# Design review: a minibinder against a DUF2513 domain-containing protein

Target sequence: MKRDMDLVRLILFEVEKNEKWDEWKDIKIEGYSQEEIYYHIMLLNEAGLIEAKILCDGGKWVPYRLTWNGHEFLDASRNETVWKKVKGIMANKGGSFAFEVVKSLVISVSLEMLKHG

Starting binder: SKMDRFLDSMFAAASIIISDYMAEMARIEREAEAAGGKDPKKTERKERRAFRKMDRRLRKAARDLARIHLN

Computed backbone of the complex, before any changes:
């Protein structure tokens, strides 16, 4: 299953909305299957952008909160011009590369925008 | 705008920097295959070093270009 960076962004927005996440509620996003959403929550937890746990004996991934890096990533990706350019680089290079590369790029840009904003 | 010039130049630089990283990662993988996977820790060290170099280049490019375009 390929990573969908738009889904990543949408999941981060949903996690940001909640000060306290209900363990029994799934994240629901129109246009995405629950299997796609669980896969991306697992990847976001592995990448250190969110904290999440497994419910129902390994079948469901539920996020608790954004990490510091998750907030930084989301804040930078909130800028539509930045996000479109990030997606452009990903598409140009075959559409798939590590979260760590995307995170490094987004954070580098975000830090300078904040300093000079 | 100043911000548009920064973003355009930064992402042009990022495209090059990331391409260099991907080429280095491909070279590391070919070397590991040629060695038959003999030393996986050496391969991991090379991969980490390549990533850190890319990260430093991105940070430096962002700082330099922001100074040029954003003051």
């Amino acid at each position: 299953m390929k990573r969908d960076m738009d889904l990543v962004r949408l999941i981060l927005f949903e996690v940001e909305k909640n000060e306290k996440w209900d363990e029994w509620k799934d994240i629901k996003i129109e246009g995405y299957s629950q299997e796609e959403i669980y896969y991306h929550i697992m990847l976001l937890n592995e990448a250190g952008l969110i904290e999440a746990k497994i419910l129902c004996d390994g079948g469901k991934w539920v996020p608790y909160r954004l990490t510091w890096n998750g907030h930084e990533f989301l804040d930078a990706s909130r800028n539509e011009t930045v996000w479109k350019k990030v997606k452009g680089i990903m598409a140009n290079k075959g559409g798939s590369f590590a979260f760590e590369v995307v995170k490094s790029l987004v954070i580098s840009v975000s830090l300078e925008m904040l300093k000079h904003g | 705008s100043k911000m548009d010039r920064f973003l355009d130049s930064m992402f042009a630089a990022a495209s090059i920097i990331i391409s260099d990283y991907m080429a280095e990662m491909a070279r590391i993988e070919r070397e590991a295959e040629a060695a038959g996977g003999k030393d996986p820790k050496k391969t991991e060290r090379k991969e980490r070093r390549a990533f850190r170099k890319m990260d430093r280049r991105l940070r430096k490019a962002a700082r330099d270009l922001a100074r040029i375009h954003l003051n």

The site on this DUF2513 domain-containing protein comprised two helical stretches, Thr81 to Ile89 and Glu100 to His116, and the loop between them. The 71-residue binder lay against it with two helices. Below, residues numbered up to 71 are the binder's, and higher numbers are the target's. None of these binders was made or assayed, so all structures and outcomes are predictions.

## The helical face

The first design combined Met3 to Glu, Asp8 to Asn, Met10 to Asp and Phe51 to Leu, and was strongly disfavored by the calculation. Met3 had rested on Met113, Asp8 had formed a salt bridge with Lys85, and Phe51 had covered Glu100 and Val101. No reliable pose emerged, but losing the bridge or placing a charge near Leu105 and Val109 may have hurt.

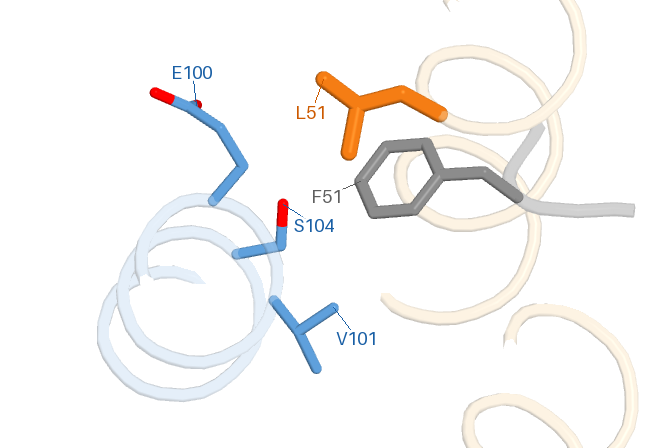
Phe51 to Leu, with the old side chain gray, the new one orange, and target residues Glu100, Val101 and Ser104 blue. Here and below, any dashes link polar atoms that lie close in one sampled model; the discussion ignores those that don't recur across predictions.

Leu7 to Arg, Ala66 to Val, Arg67 to Asn and Leu70 to Met were together predicted to impair binding severely. Leu7 had nestled against Thr81, Val82 and Lys85, where arginine might be repelled by the lysine. The new complex was too uncertain to confirm this.

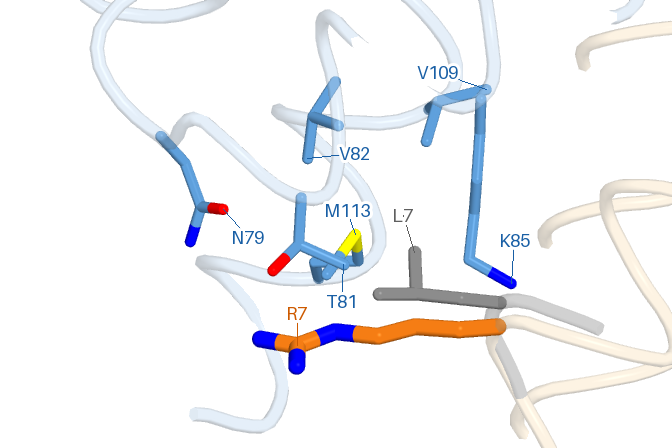
Leu7 to Arg beside target Thr81, Val82 and Lys85.

A design with Phe6 to Leu, Leu7 to Ala, Ile18 to Thr and Arg59 to Phe badly underperformed in silico and could not be placed with confidence. Shrinking Leu7 and making Ile18 polar beside Val101 plausibly stripped hydrophobic surface from the binder's first helix.

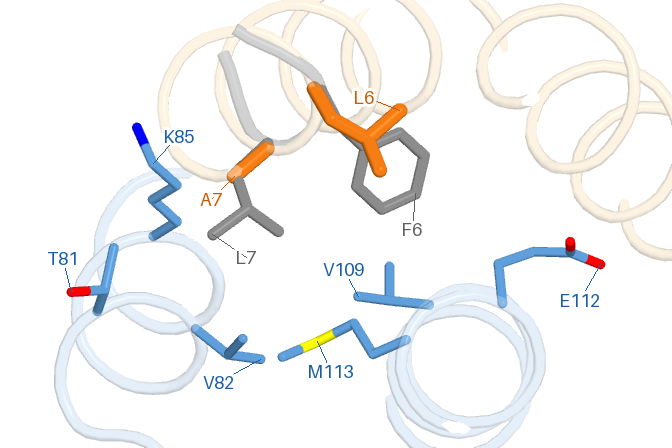
Leu7 to Ala and Phe6 to Leu, overlaid on the earlier pose near target Val82, Lys85 and Glu112.

The calculation heavily disfavored Met3 to Pro, Phe11 to Arg, Phe51 to His and Arg63 to His. Phe11 had filled a largely nonpolar pocket formed by Lys85, Val86, Ile89, Leu105 and Val109. Burying a charge there would probably be costly, and proline could disturb the helix, though no dependable structure resulted.

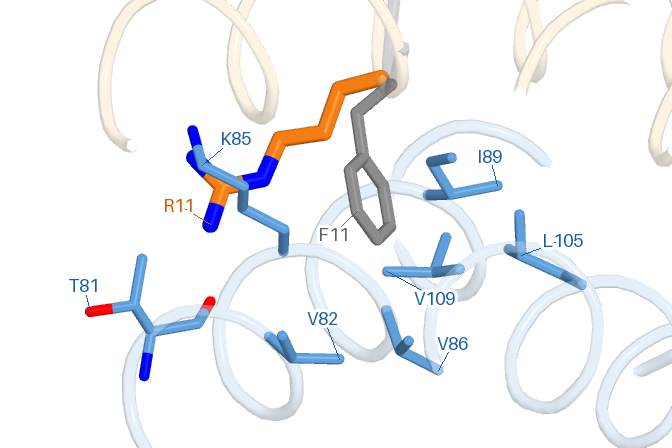
Phe11 to Arg, overlaid on the earlier pose among target Val86, Ile89 and Leu105.

Leu7 to Glu, Phe11 to Met, Ala14 to Phe and Ala66 to Val underperformed by a wide margin in silico, leaving the binding mode unresolved. Possible causes included an acid beside Val82, the missing ring at position 11, and crowding where Ala14 had only grazed Ile89 and Leu105.

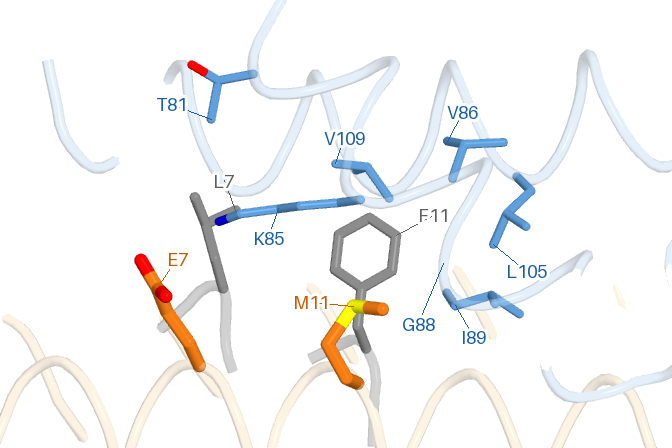
Phe11 to Met and Leu7 to Glu near target Thr81, Lys85 and Ile89.

With Phe11 to Asp, Ser19 to Asp, Tyr21 to Gly and Arg59 to Trp, predicted binding was greatly impaired, and the starting design remained the running best. There was no trustworthy pose to inspect. Aspartate likely suited the Phe11 pocket poorly, while glycine removed the ring that had leaned on Val101.

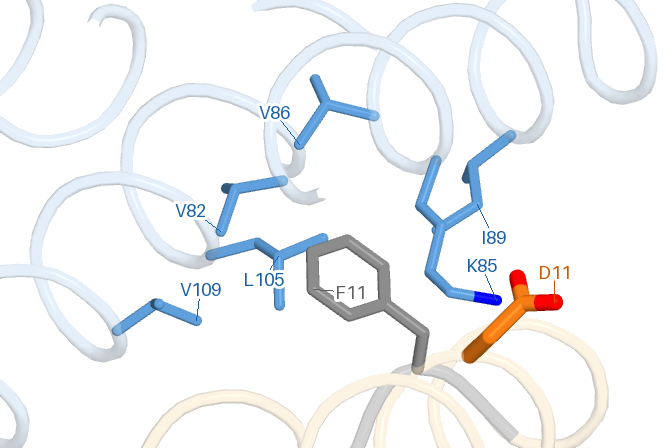
Phe11 to Asp among target Val86, Ile89 and Leu105.

## Along Val101 and Ser108

Lys46 to Leu, Phe51 to Leu, Met54 to Val and Ala62 to Ser, all on the binder's second helix, were favored by the calculation and became the running best. Ser62 kept alanine's contact with Ser108 and added a hydrogen bond to its backbone. Val54 still met Val101, Leu51 only brushed the surface Phe51 had covered, and position 46 stayed clear of the target. Elsewhere, Phe6 settled against Glu112, Ala14 against Leu105 and Asp55 against Ser104. The smaller side chains at 51 and 54 may have let the helices seat more closely, but no swap was tested alone.

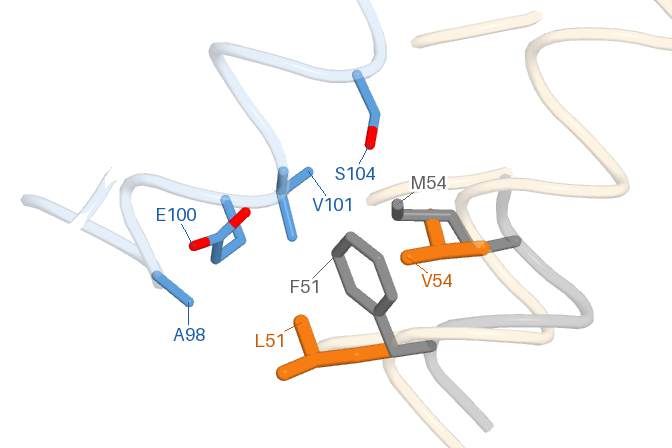
Phe51 to Leu and Met54 to Val beside target Glu100, Val101 and Ser104.

## The loop from Lys93 to Phe97

Added to that design, Ser19 to Asp, Tyr21 to Phe, Met22 to Asn and Met25 to Val were predicted to improve binding and were carried forward as the running best. Asp19 turned a hydrogen bond with Lys93 into a salt bridge. Where Met22 had lain against Lys93 and Phe97, Asn22 hydrogen-bonded to the backbone of Lys93 and Gly94. Phe21 kept Val101 and reached Phe97, as did Val25, whose predecessor had made no lasting contact.

Glu47 and Leu51 also closed on Phe97, while Leu7 lost Lys85, Phe11 lost Val109 and Ser15 lost its backbone hydrogen bond with Lys93. The set seemingly matched the loop's mixed chemistry, pairing its polar groups while covering its aromatic ring.

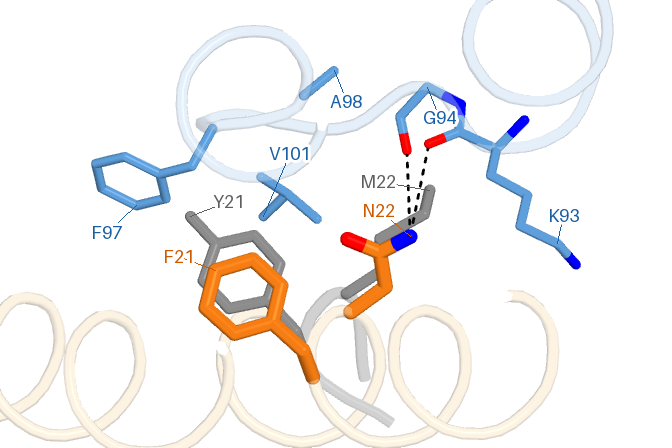
Met22 to Asn and Tyr21 to Phe near target Lys93, Gly94, Phe97 and Val101.

## Around Ile89 and Leu105

Ala14 to Leu, Ile18 to Val, Glu29 to Tyr and Arg63 to His sharply underperformed the running best in silico. Leu14 added contact with Ile89, but the shorter Val18 let go of Ile89 and Val101. Tyr29 forfeited a hydrogen bond to Ser96, His63 scarcely reached Glu112, and Phe11 lost Val86. Extra bulk at position 14 apparently could not repay these losses.

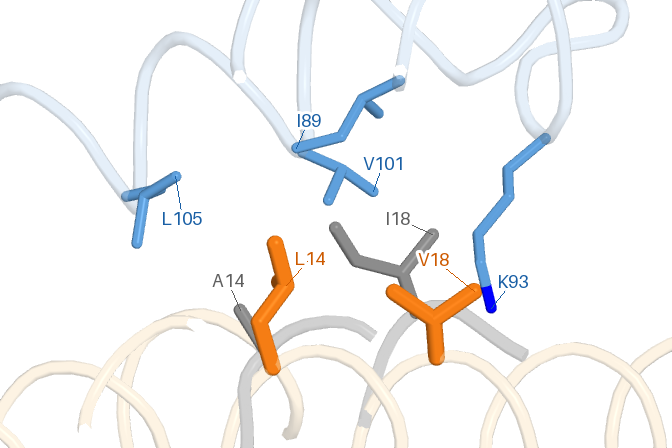
Ile18 to Val and Ala14 to Leu beside target Ile89, Lys93, Val101 and Leu105.

Phe11 to Tyr, Phe21 to Leu, Asn22 to Gln and Ala66 to Asn were strongly disfavored by the calculation. The binder shifted, Tyr11 lost Val86 and Leu105, and Leu21 only skimmed Phe97 and Val101. New hydrogen bonds from Gln22 to the Ser96 backbone and from Asn66 to Ser108 did not rescue the design, suggesting that nonpolar fit mattered more.

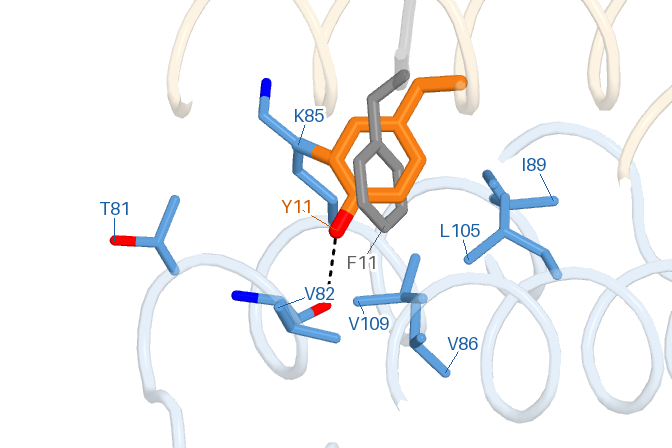
Phe11 to Tyr among target Lys85, Val86, Ile89 and Leu105.

The combination of Asp4 to Gly, Phe11 to Leu, Arg59 to Lys and Arg63 to Lys was predicted to impair binding greatly. Leu11 retained Lys85 and Ile89 but not Val86 or Leu105, perhaps being too small to span the pocket. Positions 4 and 59 had been marginal contacts, and Lys63 still met Glu112.

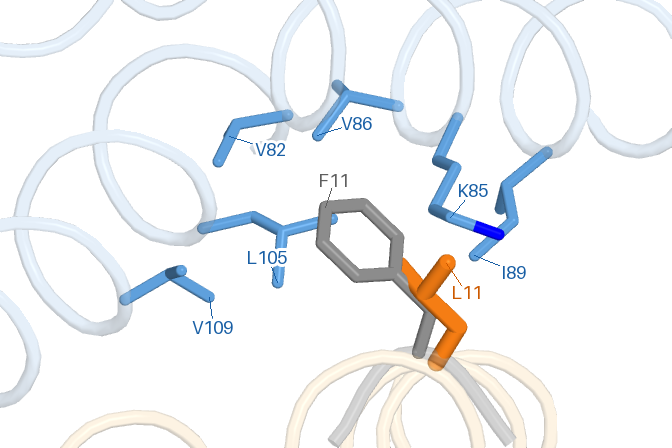
Phe11 to Leu facing target Lys85, Val86, Ile89 and Leu105.

## The loop and its flanking helices

Ser15 to Glu, Asp19 to Ser, Phe21 to Tyr and Ser62 to Ala underperformed in silico. Glu15 lay against Ile89 instead of hydrogen-bonding to Lys93, Ser19 gave up the salt bridge, and Ala62 could not make serine's bond to Ser108. Tyr21 kept both its partners, although Glu47 and Leu51 left Phe97. The missing polar links offered a likely explanation.

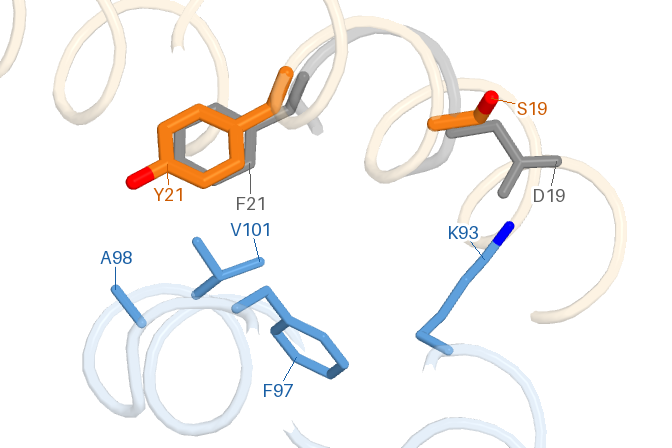
Phe21 to Tyr and Asp19 to Ser near target Lys93, Phe97 and Val101.

Phe6 to Leu, Phe11 to Leu, Ser15 to Ala and Val54 to Ala were heavily disfavored by the calculation, which found no convincing arrangement. Every swap made a side chain smaller, so contacts with Glu112, the Phe11 pocket and Lys93 may have eroded together.

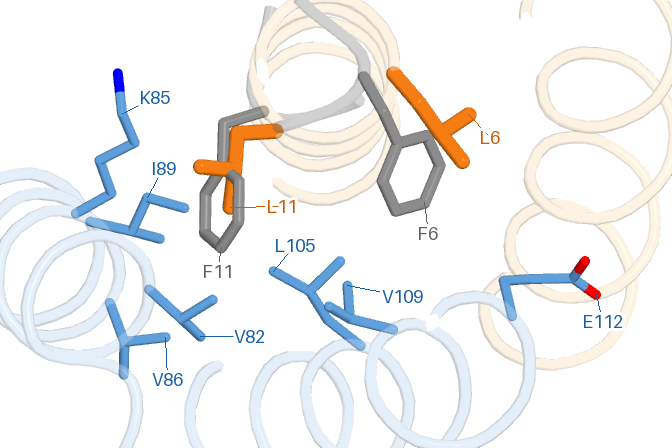
Phe11 to Leu and Phe6 to Leu near target Val86, Leu105 and Glu112.

A design carrying Ser15 to Ala, Phe21 to Tyr, Glu47 to Gln and Ser62 to Ala was predicted to impair binding. Ala15 held Lys93 through a backbone hydrogen bond, but the bond to Ser108 disappeared. Tyr21, Val25, Gln47 and Leu51 all lost Phe97, and its new contact with Ile18 apparently did not compensate.

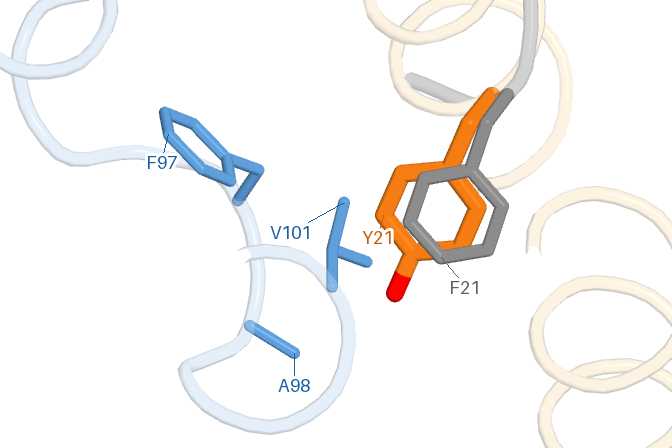
Phe21 to Tyr beside target Phe97, Ala98 and Val101.

## Around Ser104 and Leu105

Phe6 to Ile, Ala14 to Ile, Glu29 to Arg and Leu70 to Tyr underperformed severely in silico. Ile6 lost Glu112, Arg29 lost Ser96, and Tyr70 hardly reached His116. Ile14 still met Leu105, but its bulk may have propped the binder away, since Ile18 left Ile89 and Asp55 left Ser104.

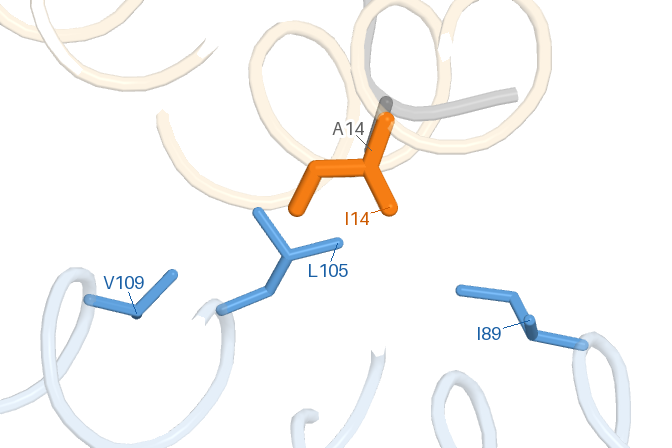
Ala14 to Ile near target Ile89, Leu105 and Val109.

Phe11 to Tyr, Ile18 to Val, Asp55 to Leu and Ala66 to Val were strongly disfavored by the calculation, and the running best stood. The pose was too uncertain to read. A hydroxyl in the Phe11 pocket, shorter reach at position 18 and removal of the Asp55 hydrogen bond to Ser104 could each have contributed.

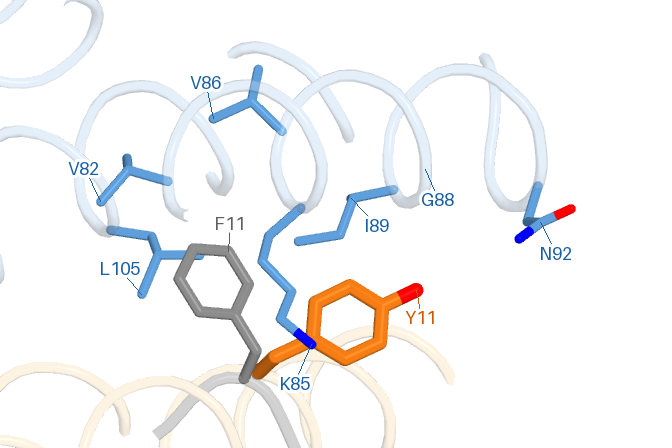
Phe11 to Tyr beside target Val86, Ile89 and Leu105.

## The whole interface

The best design overall: SKMDRFLDSMFAAASIIIDDFNAEVARIEREAEAAGGKDPKKTERLERRALRKVDRRLRKASRDLARIHLN

It far outperformed the start in silico. It carried Ser19 to Asp, Tyr21 to Phe, Met22 to Asn and Met25 to Val on the first helix, and Lys46 to Leu, Phe51 to Leu, Met54 to Val and Ala62 to Ser on the second.

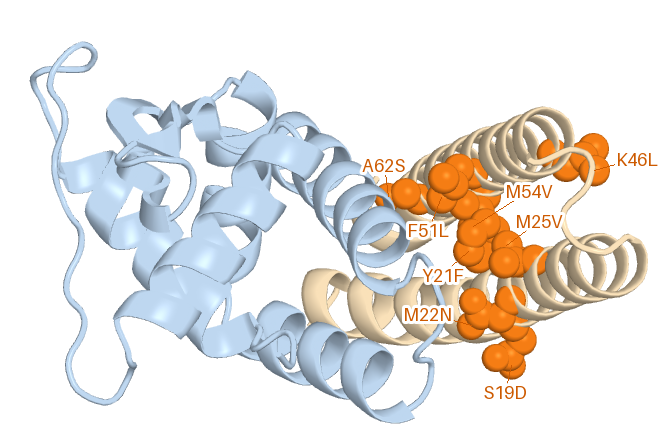
The final complex, with the target pale blue, the binder pale orange and side chains changed from the start as orange spheres.

Because swaps always came in groups, preferences at single positions remained inferences. The predictions favored a nonpolar core of Leu7, Phe11, Ile18 and Leu58 against the target's helices, with a small Ala14 beside Leu105. At the loop, they favored Phe21, Val25, Glu47 and Leu51 around Phe97, a serine at 15 and an acid at 19 for Lys93, and an amide at 22 for the backbone. Hydrogen bonds from Glu29, Asp55 and Ser62 to Ser96, Ser104 and Ser108 completed the pattern. They disfavored designs that replaced Phe11, charged or shortened Leu7, enlarged Ala14, shrank Ile18, or gave up those polar links and the cover over Phe97.